Biochemist: The target is a DUF4224 domain-containing protein from Burkholderiaceae, possibly just one domain of it: MTAEDLARVTGKKRYGKQVEWFKAQFGINVARCGDGSPVVTWATFEALQAKKAGVASAPIKEDRPALIPLRAVK

The starting binder is a nanobody, numbered sequentially along its chain: EVQLVESGGGLVQPGGSLRLSCAASGFTFSNYFMAWFRQAPGKEREGVSGIFSSSGRTYYADSVKGRFTISSDNAKNTVYLQMNSLRPEDTAVYYCARKDFLLGRGDGPGLFPYWGKGTLVTVSS

Here is the predicted structure of the unmutated complex.
């Protein structure tokens, strides 16, 4: 996700506030780049949304290049 | 004004199949997350399946994995739920819900601002 993407989905301009938003909404600590910006892929964001909506079976806590779920059924 | 309309519900025998449709109208073109929910009489509403428009990624509750398939037709602004190997416990009112991202902002994770009226699926012999 780009800086613009993160600002739009979180409603926060500051990197620290974006990180706090992810922790408040999903209970996760997102990884940060050297400049302090959050590292969140669209894949991770979508998985978090699906889990919170109750349509996902496995928890998603990884904020770095995706781990393949061990029980990938589809 | 935005609208979601479900269709395709009905009565089917156990082991049968149905295909539900959720037609979206009045939405601007954007990234979306659409999901199916169901509520059986006397039970809490539960999530069934979801799809993300831009990635095409799909998600399923454990109770329906391998039996239900969610898909989308972007040209028609319609999402489908193919239900195979239906069981009596699948009997419920099925609702579709939609959340838009980026252009409409995702307002809170896990909350859906837009819902359909529901379509009844009855699985009985």

Where do they meet?

Structural biologist: Mainly along a target helix that includes Glu46, Gln49, Ala50 and Ala53, and the loop after it. The binder's CDR1 and CDR2 lie against that helix, its framework meets the loop, and CDR3 also reaches the target's Arg8 and Phe26. Every structure and binding effect here is computed, not measured.

Biochemist: Take S55A/R57E, in the binder's CDR2. Ser55 hydrogen-bonds to target Glu46, while Arg57 forms a salt bridge with that glutamate and touches target Ala43. What does the pair do to the predicted strength of the complex?

Structural biologist: Weakens it, by prediction, and the variant has no reliable placement. Alanine cannot supply the hydroxyl's hydrogen bond, and the new glutamate would probably repel Glu46.

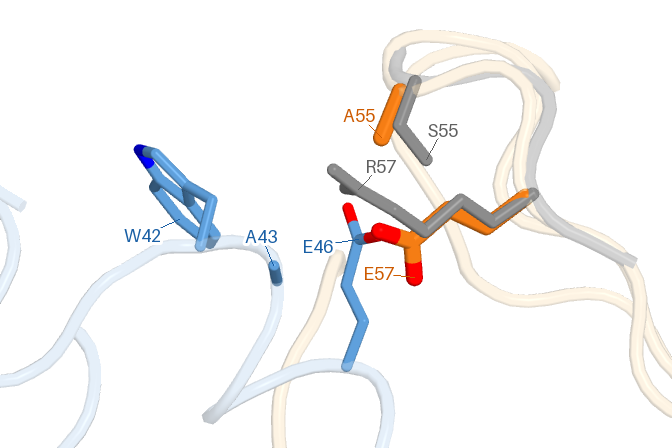
S55A/R57E overlaid on the earlier pose near target Ala43 and Glu46, with old side chains gray, new ones orange and target residues blue. These views use one predicted model apiece and draw its polar contacts as dashes; the discussion ignores those that don't recur across predictions.

Biochemist: In F33Y/F52M, CDR1's Phe33 rests on target Gln49, Ala50 and Ala53, and CDR2's Phe52 on target Glu46, Gln49 and Ala50. Is this variant predicted to bind more weakly than the starting design, or more strongly?

Structural biologist: More weakly, most likely, with its modelled position unresolved. Small alanines let flat rings lie close to a helix, so an added hydroxyl or a flexible methionine may spoil the fit.

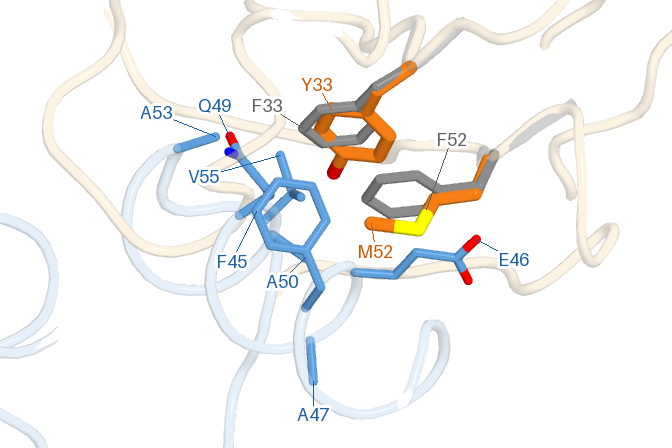
F33Y/F52M overlaid on the earlier pose near target Glu46, Gln49, Ala50 and Ala53.

Biochemist: G50Q/R57Y changes binder Gly50, which grazes target Val55, and the salt-bridging Arg57. Is it expected to weaken binding?

Structural biologist: Yes, the prediction says so, and gives no dependable arrangement. Tyrosine lacks the charge to pair with target Glu46, and glutamine may not fit where there was no side chain.

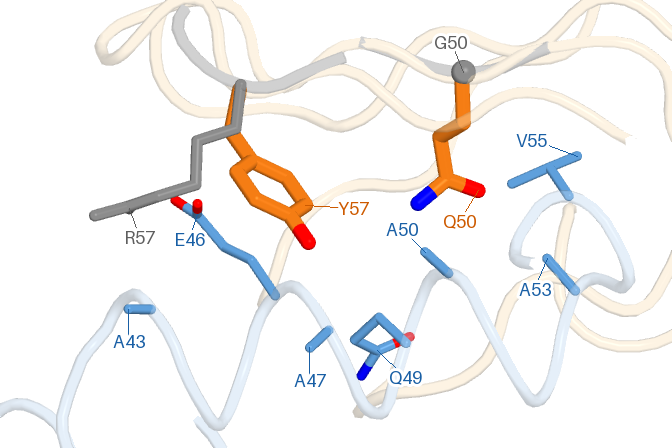
G50Q/R57Y overlaid on the earlier pose near target Glu46, Ala50 and Val55.

Biochemist: F101A/R105T is in CDR3. Phe101 lies against target Phe45 and Gln49, and Arg105 brushes target Arg8 and Gly11. What happens to the computed strength of the complex?

Structural biologist: It is predicted to rise, making this the best design so far. The binder shifts: Ala101's backbone hydrogen-bonds to target Gln49, and Thr105 skims target Trp21 and Gln25. The backbones of binder Gly104 and Gly106 gain hydrogen bonds to target Val9 and Trp21, respectively. Binder Tyr59 gains one to target Glu46, though packing on target Ala43 and Ala47 is lost. Smaller side chains may let CDR3 settle differently, but neither substitution can be credited alone.

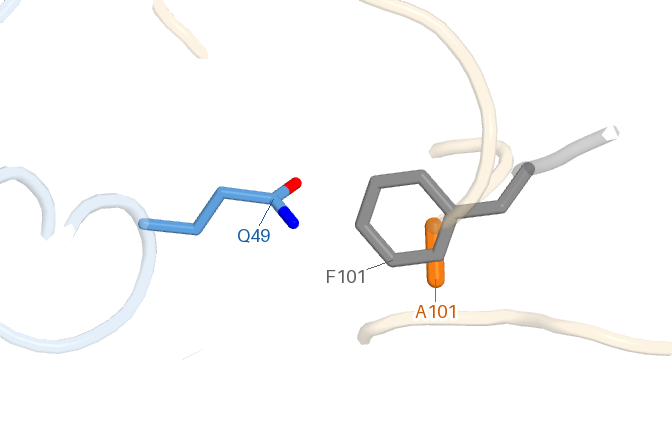
F101A beside target Gln49, with the old binder overlaid on the new pose.

Biochemist: Building on that, consider F52W/D107K. Binder Phe52 now touches target Glu46 and Gln49, and CDR3's Asp107 forms a salt bridge with target Lys12. Is predicted binding weaker or stronger?

Structural biologist: Much weaker, most likely, and no trustworthy complex emerges from the prediction. Tryptophan may be too broad for the spot, and the charge reversal would set lysine against lysine.

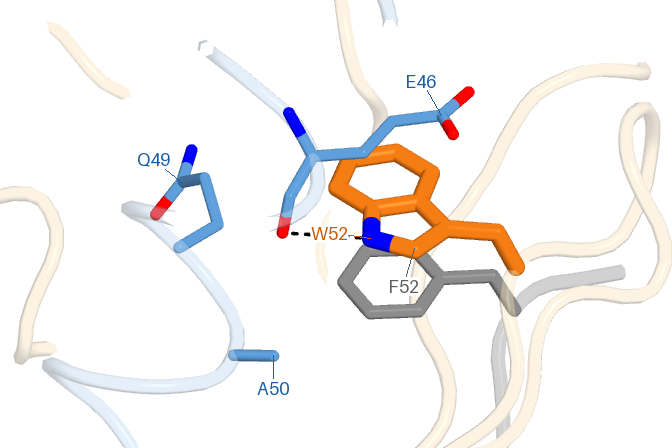
F52W beside target Glu46, Gln49 and Ala50.

Biochemist: F52L/G108Q replaces the same ring along with binder Gly108, whose backbone hydrogen-bonds to target Gln25. Does that weaken the modelled binding?

Structural biologist: Yes, sharply, in the prediction, which leaves the docking uncertain. Leucine is hydrophobic but has no flat face, and glutamine might restrict a backbone shape that glycine allows.

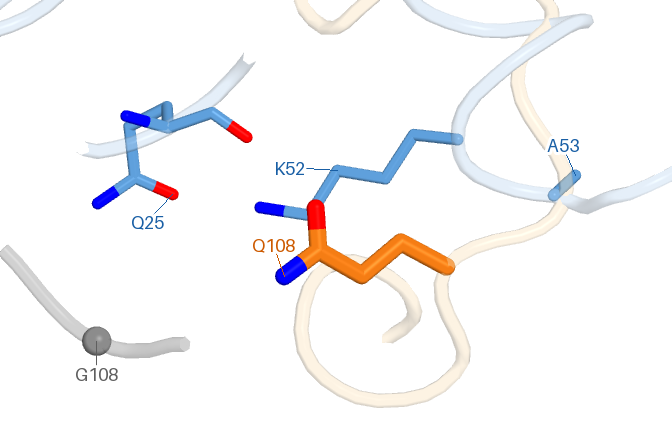
G108Q overlaid on the earlier pose near target Gln25, Lys52 and Ala53.

Biochemist: G50W/S55K alters binder Gly50, close to target Val55, and Ser55, the hydrogen-bond partner of target Glu46. What does it do to the complex?

Structural biologist: Weakens it greatly, as modelled, with no clear placement. Lysine could in principle pair with Glu46, but may be too long to replace serine. Tryptophan could also simply crowd the target.

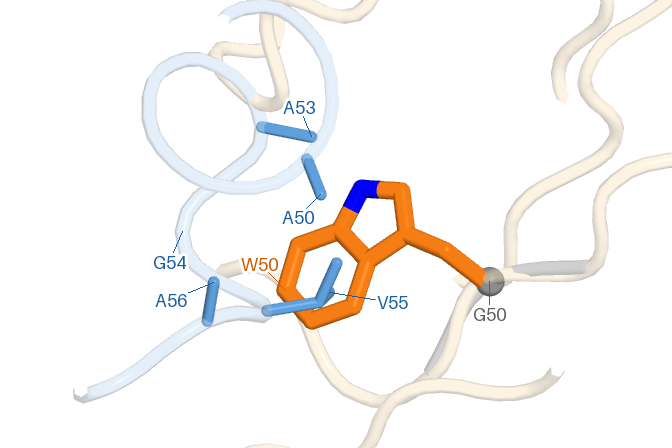
G50W overlaid on the earlier pose near target Ala50, Ala53 and Val55.

Biochemist: F52N/G104L changes the binder's ring against target Glu46 and Gln49, plus Gly104, which shares a backbone hydrogen bond with target Val9. Would its predicted binding be weaker than that of the best design so far, or stronger?

Structural biologist: Far weaker, most likely, and its modelled orientation is undetermined. Small, polar asparagine would give up much of the ring's packing. That could suffice, so we learn little about leucine at 104.

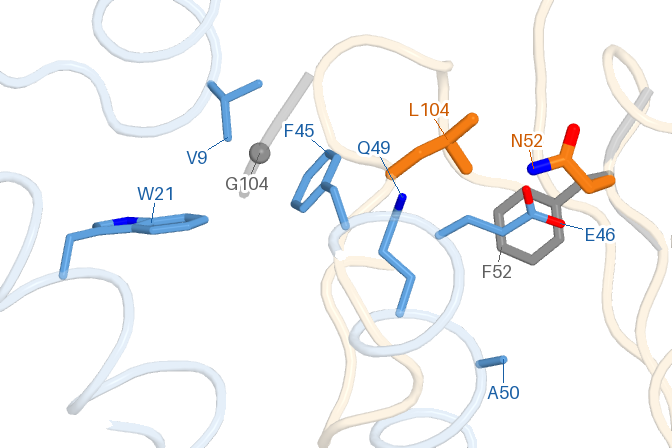
F52N/G104L overlaid on the earlier pose near target Val9, Trp21, Glu46 and Gln49.

Biochemist: In G50D/Y59R, binder Gly50 only grazes target Val55, whereas Tyr59 hydrogen-bonds to target Glu46 and lies across it, Ala50 and Val55. Is this expected to weaken binding?

Structural biologist: Yes, heavily, by prediction, with no convincing fit. Both substitutions bring charge to a largely nonpolar patch, where shedding water would be costly. That makes three setbacks involving Gly50, although it never changes alone.

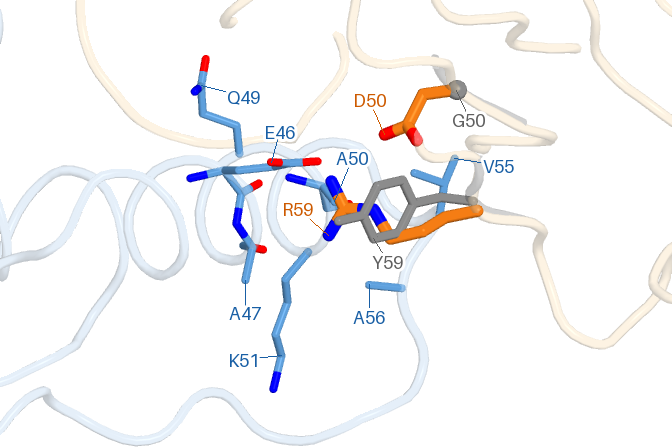
G50D/Y59R overlaid on the earlier pose near target Glu46, Ala50 and Val55.

Biochemist: F33M/F52I makes two binder rings aliphatic: Phe33, over target Gln49, Ala50 and Ala53, and Phe52, over target Glu46 and Gln49. What does that do to predicted binding strength?

Structural biologist: Lowers it steeply in the model, and the binder cannot be placed with confidence. Both replacements are hydrophobic, which suggests that shape matters on this helix too.

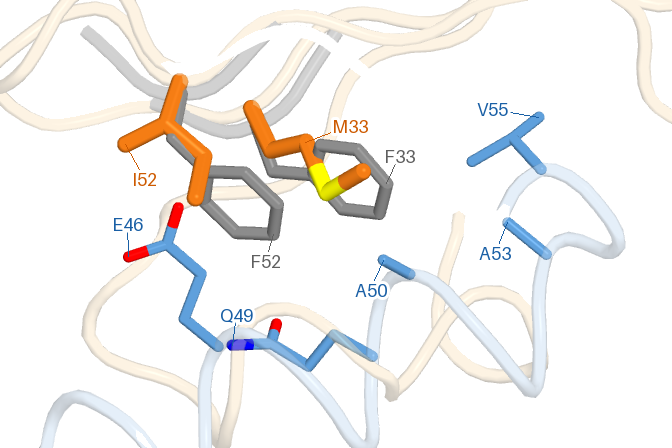
F33M/F52I overlaid on the earlier pose near target Glu46, Gln49, Ala50 and Ala53.

Biochemist: F52M/L111F removes the ring at binder position 52 and adds one in CDR3, where Leu111 contacts target Gln49, Lys52 and Ala53. Is the computed binding weaker or stronger?

Structural biologist: Much weaker, most likely, without a well-defined predicted complex. F52M appears in an earlier setback, so it is a suspect, but a rigid ring at 111 may also fit poorly.

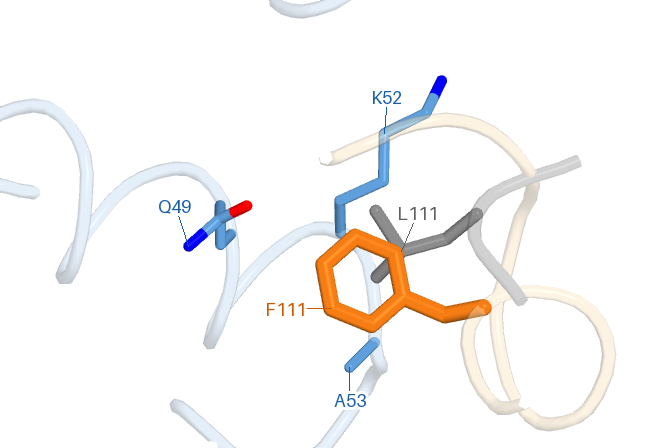
L111F beside target Gln49, Lys52 and Ala53.

Biochemist: F52I/R57E changes two binder contacts with target Glu46, the packing of Phe52 and the salt bridge of Arg57. Does it weaken the modelled binding?

Structural biologist: Yes, a large drop is predicted, and the geometry is unsettled. Glu46 would lose its aromatic cover and face a like charge, either of which could be damaging.

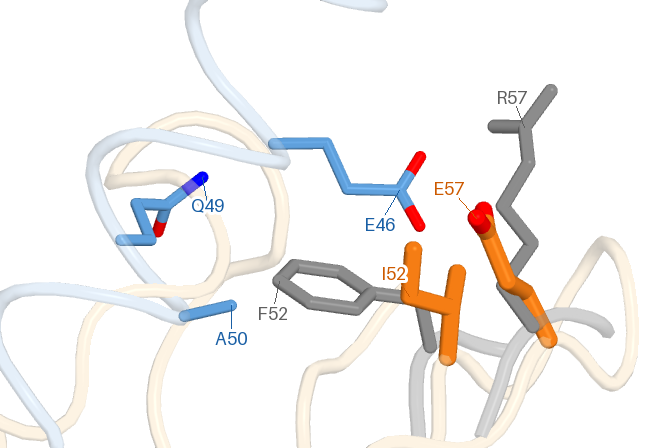
F52I/R57E overlaid on the earlier pose near target Glu46, Gln49 and Ala50.

Biochemist: G104V/L111M changes binder Gly104, with its backbone bond to target Val9, and Leu111, against target Gln49, Lys52 and Ala53. What does it do to the computed strength of the complex?

Structural biologist: Strengthens it, by prediction, so it becomes the best design so far. Val104 trades the backbone bond for packing against target Trp21, Phe26, Phe45 and Gln49, while Met111 keeps leucine's partners. Burying valine among aromatic rings is a plausible gain, though methionine may contribute.

Elsewhere, binder Arg57 and Tyr59 regain target Ala43 and Ala47, respectively, and binder Ala61 gains a backbone hydrogen bond with target Val55. Tyr59 loses its hydrogen bond to target Glu46, binder Phe37 leaves target Ala53, and binder Leu103 leaves target Arg8.

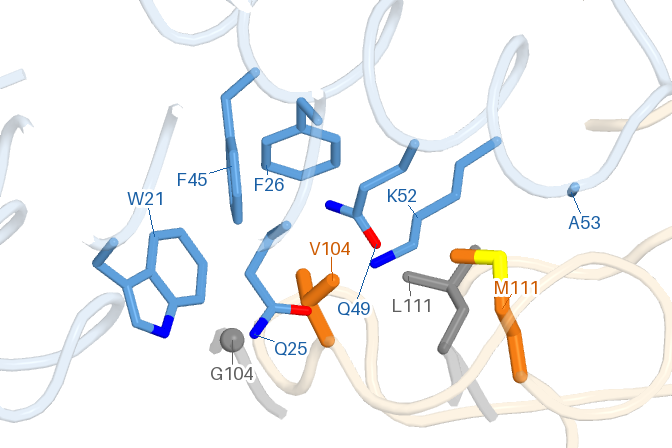
G104V/L111M beside target Trp21, Phe26, Phe45, Gln49, Lys52 and Ala53.

Biochemist: From there, take F52I/K99S. Binder Phe52 still lies on target Glu46 and Gln49, and CDR3's Lys99 hydrogen-bonds to that glutamine. Is this variant predicted to bind more weakly or more strongly?

Structural biologist: Far more weakly, most likely, with no dependable placement in the prediction. Serine is probably too short to reach Gln49, which would also lose the neighboring ring.

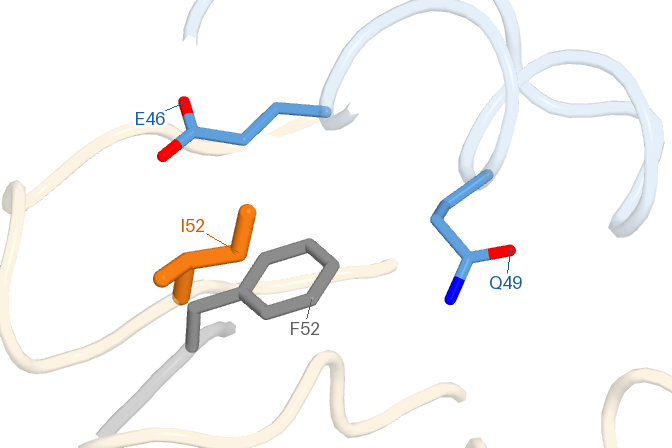
F52I beside target Glu46 and Gln49.

Biochemist: F52R/A101R puts arginines in place of that ring and of binder Ala101, whose backbone hydrogen-bonds to target Gln49. Is it expected to weaken binding?

Structural biologist: Yes, severely, according to the prediction, and the docking is unclear. Being near target Glu46 does not guarantee a useful salt bridge. The arginines may crowd the helix or repel the binder's own Arg57 and Lys99.

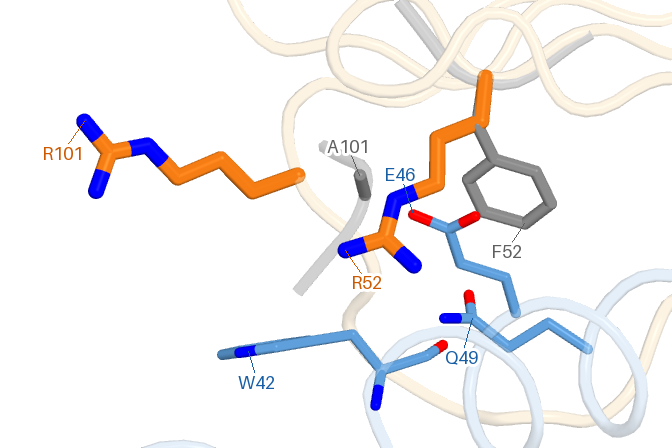
F52R/A101R overlaid on the earlier pose near target Trp42, Glu46 and Gln49.

Biochemist: In L102I/G108E, binder Leu102 sits against target Arg8 and Trp42, and Gly108 now shares a backbone hydrogen bond with target Lys52. What does the pair do to the complex?

Structural biologist: Weakens it, as computed. Ile102 keeps the same partners, but Glu108 makes no lasting contact. Binder Asp107 also loses the salt bridge it now has with Lys52, although Val104 picks up target Gln25. I suspect that replacing glycine disturbs the loop around Lys52, but isoleucine could share the blame.

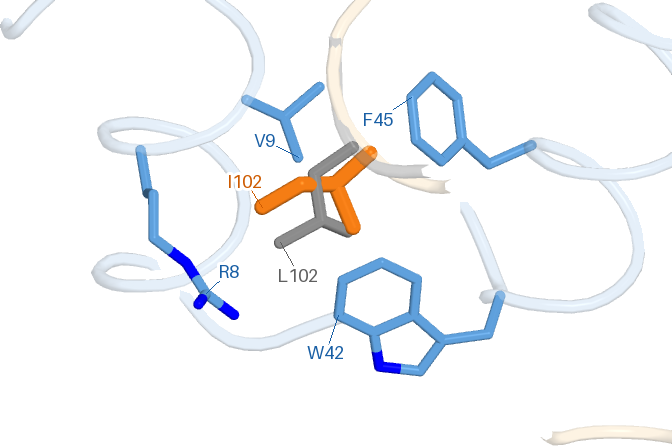
L102I beside target Arg8, Val9, Trp42 and Phe45.

Biochemist: F29S/P109A changes Phe29 in CDR1 and Pro109 in CDR3, neither of which steadily touches the target at this stage. Is its predicted binding weaker than that of the best design so far, or stronger?

Structural biologist: Stronger, most likely, going by the prediction, and both substitutions are kept. Neither new residue makes a steady contact either, so contacts do not explain the gain. An effect on loop shape is only a guess.

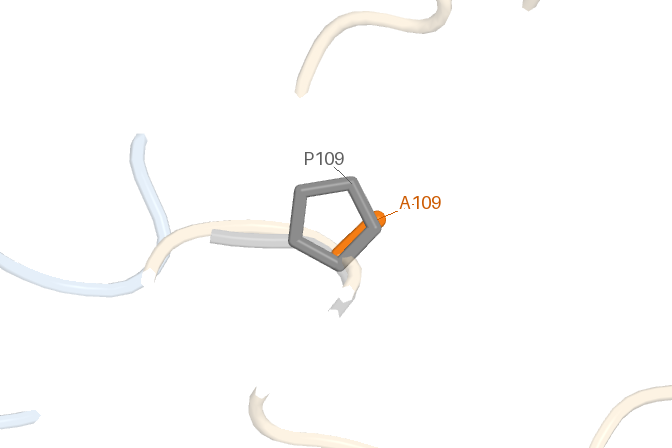
P109A, with no target residue close enough to be drawn.

Biochemist: Which design is best overall?

Structural biologist: The one carrying F29S/F101A/G104V/R105T/P109A/L111M. Its predicted binding is far better than the starting design's, though the modelled interface is only moderately certain. Its sequence is: EVQLVESGGGLVQPGGSLRLSCAASGFTSSNYFMAWFRQAPGKEREGVSGIFSSSGRTYYADSVKGRFTISSDNAKNTVYLQMNSLRPEDTAVYYCARKDALLVTGDGAGMFPYWGKGTLVTVSS

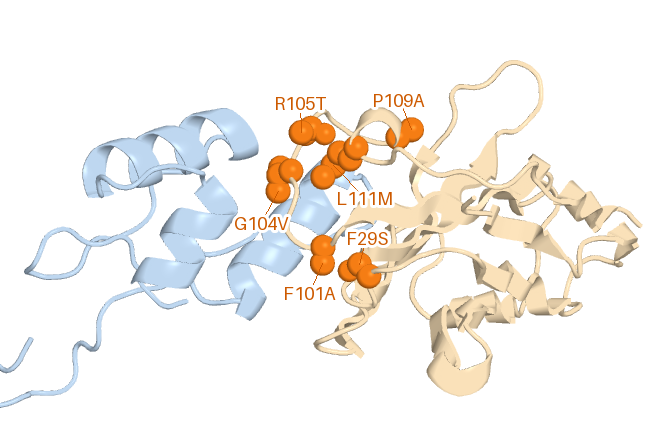
The final complex, with the target pale blue, the binder pale orange and side chains that differ from the start as orange spheres.

Biochemist: So what does this target want from a binder?

Structural biologist: The predictions favor aromatic rings at binder positions 33, 52 and 59, lying along the target's alanine-rich helix. Target Glu46 suits a short hydrogen-bond donor and a positive charge, Ser55 and Arg57. Target Gln49 takes hydrogen bonds from Lys99 and the backbone of a small residue, Ala101. Binder framework residues 60 to 62 and Lys65 hold the target loop at Val55 and Ser57.

In CDR3, they favor hydrophobic side chains: Val104 among target Trp21, Phe26 and Phe45, Leu102 by target Trp42, and Met111 and Phe112 on target Ala53. Asp107 and the backbones of its flanking glycines engage target Lys52.

They argue against negative charge facing target Glu46, bulk or charge at binder position 50, and replacing binder Phe52 or Gly108. Every substitution comes paired with another, so these remain inferences about individual positions.